The target is the NifU N-terminal domain-containing protein of Mycoplasmopsis pullorum, from the NIF system for FeS cluster assembly.

Target sequence: MHFNPNQAREIIMNNYSYVLKNKTILNQPTTVYSDSCADTLMYEITTQDEHISKIDFNAKGCAIFLASTKILFDLIQNKSFEEALKIIELFQIFVNQQRELNDEELSQISDLWVFYNVKTHLNRVNCALVSANEIKSKLI

Starting nanobody, numbered sequentially along the chain: EVQLVESGGGLVQAGGSLRLSCVASGIDLGTNSNAWYRQPPGNERDWVATIIAKLTLYADSVKGRFTVSRDNAKNTLYLQMNSLEPEDTATYYCWDSRNRIWGQGTLVTVSS

Every structure and binding outcome here is computed, not measured.

## Design 1: I52L

Does I52L gain or lose affinity against the starting nanobody, our first reference?

Prediction: It loses a great deal. The binder's Ile52, in CDR2, rests against the target's Ser110 and Trp113. Leucine only shifts a branch in the side chain, yet no reliable pose emerges, suggesting that this fit is sensitive to shape.

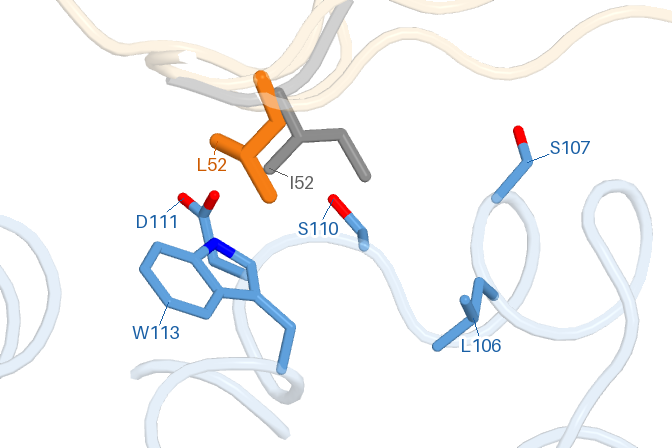
I52L overlaid on the reference pose near target Ser110 and Trp113, with the old side chain gray, the new one orange and target residues blue. Each close-up shows one of several predicted models, with close polar atoms joined by dashes; the discussion ignores those that don't recur across predictions.

## Design 2: Y58W

Is binding tighter, looser or the same with Y58W?

Prediction: Much looser. Tyr58, in CDR2, hydrogen-bonds through its backbone to the target's Asp103. Tryptophan could in principle do likewise, but the variant finds no convincing placement, perhaps because of its larger ring.

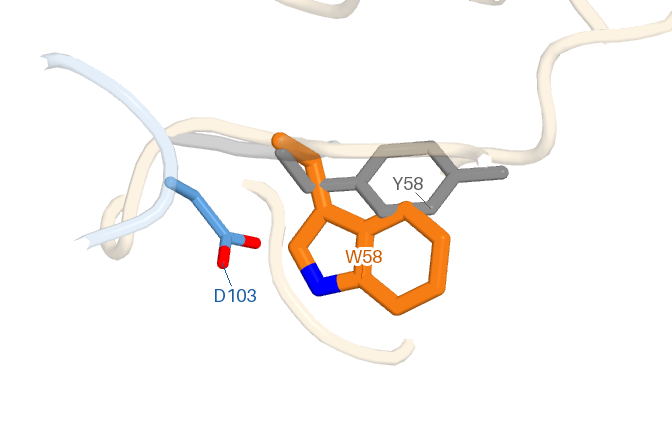
Y58W overlaid on the reference pose beside target Asp103.

## Design 3: R100N

Gain, loss or no change from R100N?

Prediction: Gain. Arg100, in CDR3, hydrogen-bonds to the backbone of the target's Asp74 and leans on Gln77. Asparagine bonds to the backbone of Asn78 instead, and a short, neutral amide may suit that target loop better. The gain comes even though binder Arg98 now sits near the target's like-charged Lys70. R100N joins the reference.

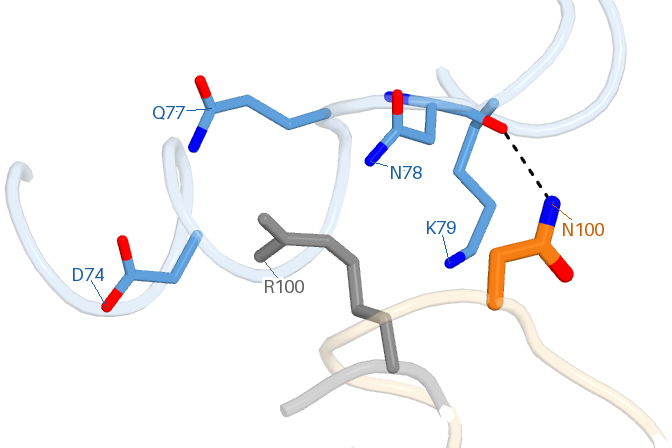
R100N with target Asp74, Gln77, Asn78 and Lys79.

## Design 4: L57R

Does L57R raise or lower affinity?

Prediction: It lowers it sharply. Leu57, in CDR2, lies across Asp103, Leu106 and Ser107 on a target helix. With arginine, the complex cannot be placed with confidence. Despite the nearby acid, this spot probably needs leucine's nonpolar packing.

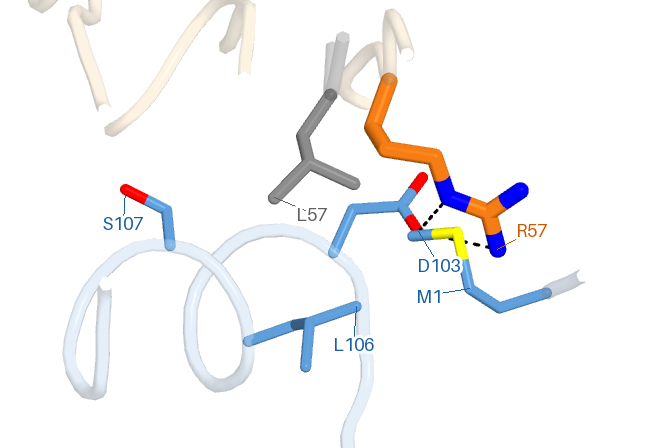
L57R with target Met1, Asp103, Leu106 and Ser107.

## Design 5: L57P

What is the verdict on L57P: tighter, looser or the same?

Prediction: Far looser. Leucine's contacts with that helix again give way to an uncertain pose. Proline is nonpolar, but it reaches less far and constrains the backbone, so shape likely matters too.

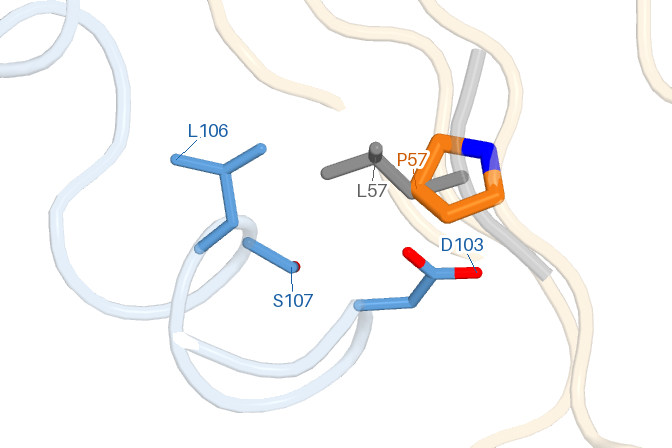
L57P with target Asp103, Leu106 and Ser107.

## Design 6: R98K

Is R98K a gain, a loss or no change?

Prediction: Essentially no change. Arg98, in CDR3, forms a salt bridge with the target's Asp74 while lying close to Lys70. Lysine only grazes Asp74, so the bridge seems dispensable, or its loss is offset by less repulsion from Lys70. The reference keeps arginine.

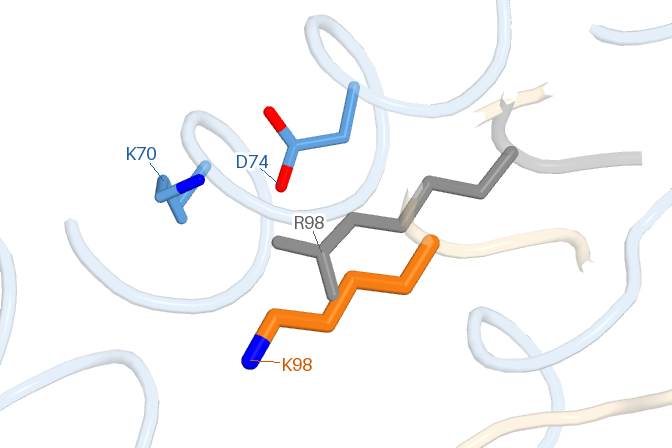
R98K with target Lys70 and Asp74.

## Design 7: R98D

Does the R98D variant gain or lose affinity?

Prediction: It loses heavily. The salt bridge goes, and no dependable pose remains. Aspartate might complement the target's Lys70, but it would also confront Asp74. Since lysine is tolerated, reversing the charge is the likely problem.

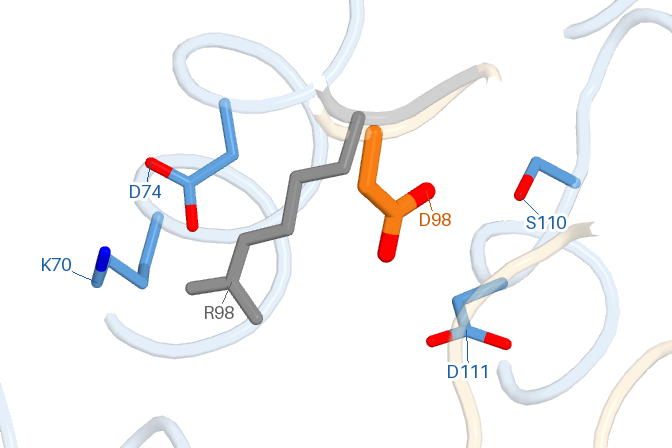
R98D overlaid on the reference pose near target Lys70 and Asp74.

## Design 8: N32H

Tighter, looser or the same with N32H?

Prediction: Much looser. Asn32, in CDR1, merely brushes the target's Asp111, yet histidine leaves the binding mode unresolved. So faint a contact does not explain the loss.

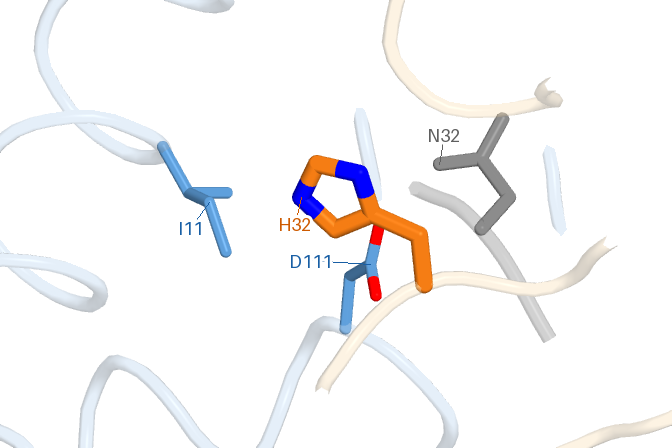
N32H with target Ile11 and Asp111.

## Design 9: S33N

Does S33N bring a gain, a loss or no change?

Prediction: A gain. Ser33, in CDR1, simply sits against the target's Ser110. Asparagine makes a hydrogen bond to it, probably because the amide reaches farther than a serine hydroxyl. The reference now carries S33N and R100N.

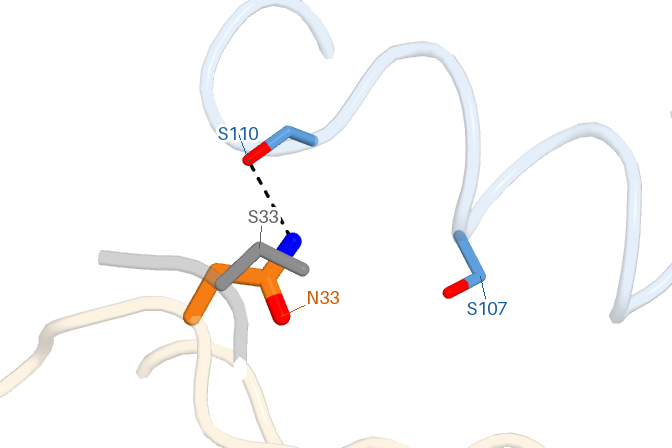
S33N with target Ser107 and Ser110.

## Design 10: Y58W

On this updated reference, does Y58W gain or lose affinity?

Prediction: It loses a lot. This time Trp58 retains tyrosine's backbone hydrogen bond to the target's Asp103. The contacts offer no explanation, but tryptophan has now fared badly in both backgrounds.

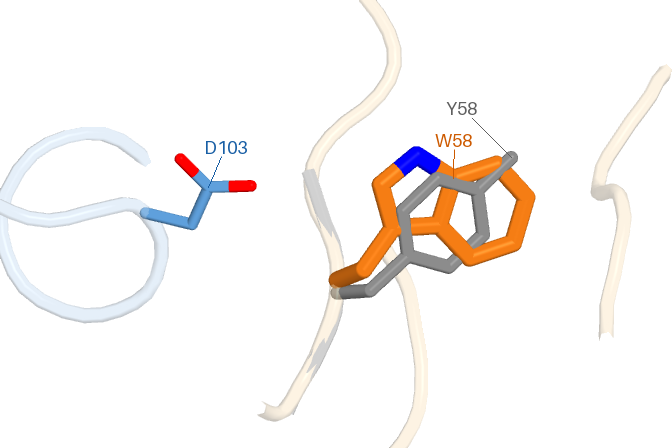
Y58W with target Asp103.

## Design 11: N33Q

Does N33Q make binding tighter, looser or the same?

Prediction: About the same. Like asparagine, glutamine hydrogen-bonds to the target's Ser110. It also packs against it and bonds to Ser107's side chain and backbone. The flexibility of the longer chain may cancel the benefit. Asn33 stays.

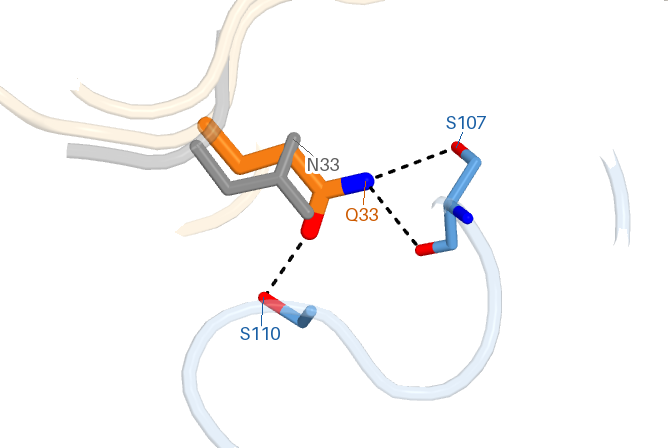
N33Q with target Ser107 and Ser110.

## Design 12: I52L

With S33N and R100N in place, is I52L a gain, a loss or no change?

Prediction: A large gain. Both isoleucine and leucine touch the target's Ser110 here, and the new contacts appear elsewhere. Binder Asn33 nestles against Ser110, Lys54 forms a salt bridge with target Glu10, and Trp95 meets target Lys79.

Leucine seems to let the whole interface settle differently. The same mutation does very poorly in Design 1, so its value depends on one or both of the mutations adopted since. I52L joins the reference.

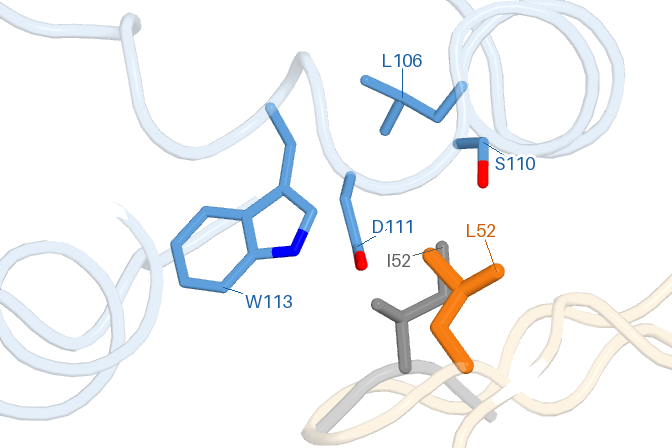
I52L with target Leu106, Ser110, Asp111 and Trp113.

## Design 13: N100D

Does affinity rise or fall with N100D?

Prediction: It falls. Asn100 lies against the target's Asn78 and hydrogen-bonds to its backbone. Aspartate holds no lasting contact, and binder Trp95 loses touch with target Lys79. The shapes are similar, so the added charge or the missing amide donor is probably responsible.

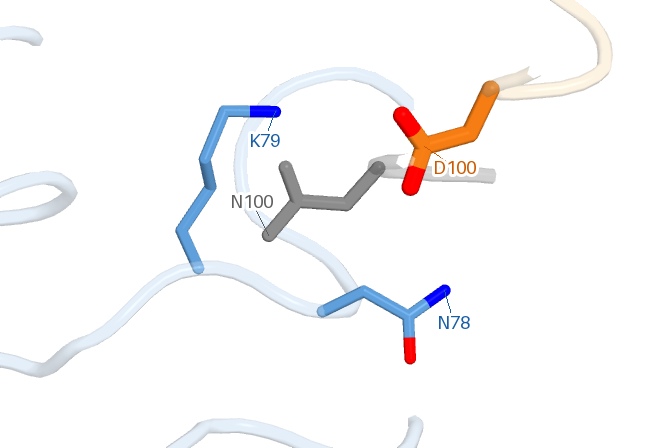
N100D with target Asn78 and Lys79.

## Design 14: L52Y

What is the call on L52Y: tighter, looser or the same?

Prediction: Far looser. Where leucine touches the target's Ser110, tyrosine also reaches Asp111 and Trp113 and hydrogen-bonds to the backbones of Leu106 and Ser110. Binder Leu55 and Leu57 pick up target Met1 as well. Despite the extra contacts, the ring may force a poorer overall fit.

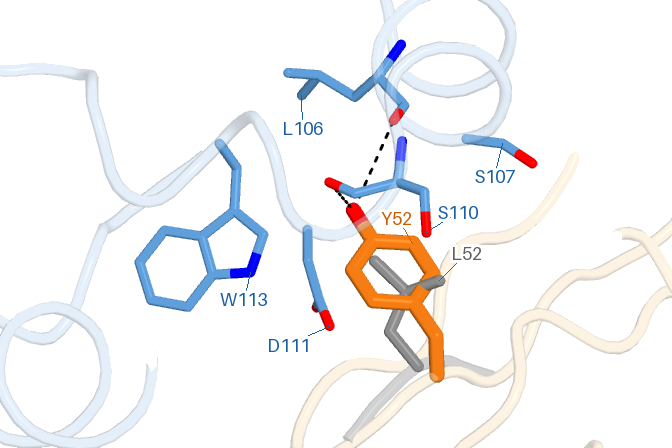
L52Y with target Leu106, Ser107, Ser110, Asp111 and Trp113.

## Design 15: L52F

Gain, loss or no change from L52F?

Prediction: Loss. Phenylalanine keeps leucine's contact with target Ser110 and spreads onto Ser107 and Trp113. It costs less than tyrosine, but both results suggest that an aromatic ring is too bulky here.

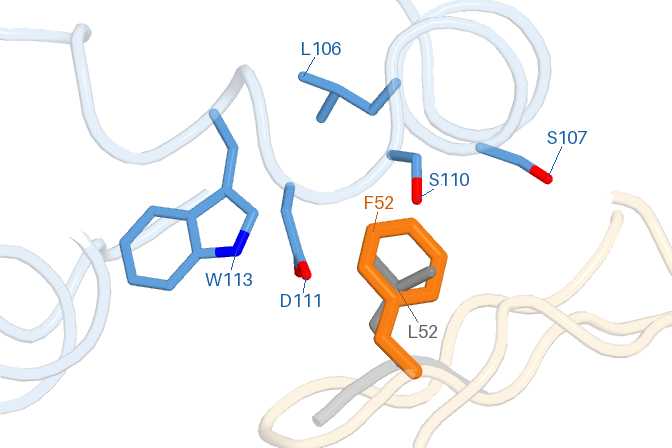
L52F with target Ser107, Ser110 and Trp113.

## Design 16: T50A

Does the T50A variant gain or lose affinity?

Prediction: Neither; affinity is about unchanged. Thr50, in CDR2, presses against the target's Ser107 and hydrogen-bonds to it. Alanine hardly reaches that residue, and binder Asn33 loses its bond to target Ser110. These bonds apparently add little in this background. The reference keeps threonine.

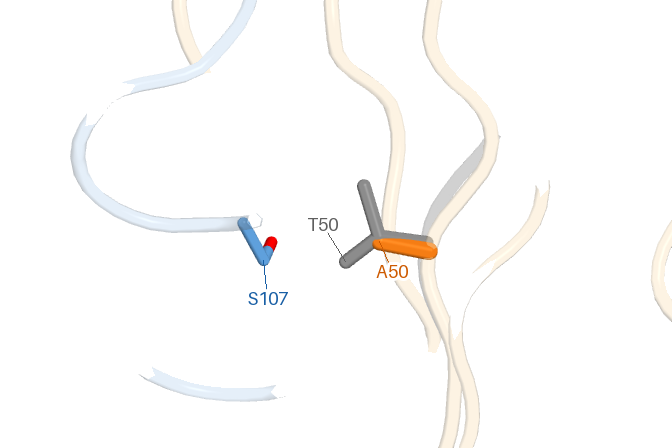
T50A with target Ser107.

## What the predictions favor

The best design overall is Design 12, combining S33N, I52L and R100N. It has a confidently modelled interface and is predicted to bind far better than the starting nanobody.

Final sequence: EVQLVESGGGLVQAGGSLRLSCVASGIDLGTNNNAWYRQPPGNERDWVATILAKLTLYADSVKGRFTVSRDNAKNTLYLQMNSLEPEDTATYYCWDSRNNIWGQGTLVTVSS

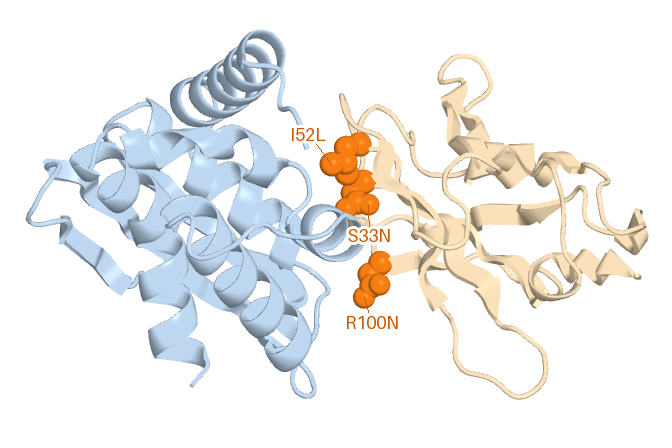
The final complex, with the target pale blue, the binder pale orange and the mutated side chains as orange spheres.

Along the target stretch from Asp103 to Trp113, the predictions favor leucine at binder position 57 and an amide, asparagine or glutamine, at 33. Position 52 prefers leucine once Asn33 and Asn100 are present. Threonine and alanine both serve at 50. Binder Trp47 and Leu55 add packing, while Lys63 and Lys54 pair with the target's Asp103 and Glu10, though these positions are untested.

Against the target's Asp74, Asn78 and Lys79, they favor a positive side chain at binder position 98 and neutral asparagine at 100, with Trp95 and Ser97 engaging Lys79.

They disfavor aromatic rings at binder position 52, arginine or proline at 57, tryptophan at 58, histidine at 32, and aspartate at 98 or 100. In these models, the target rewards well-fitting, modestly sized side chains more than extra contacts.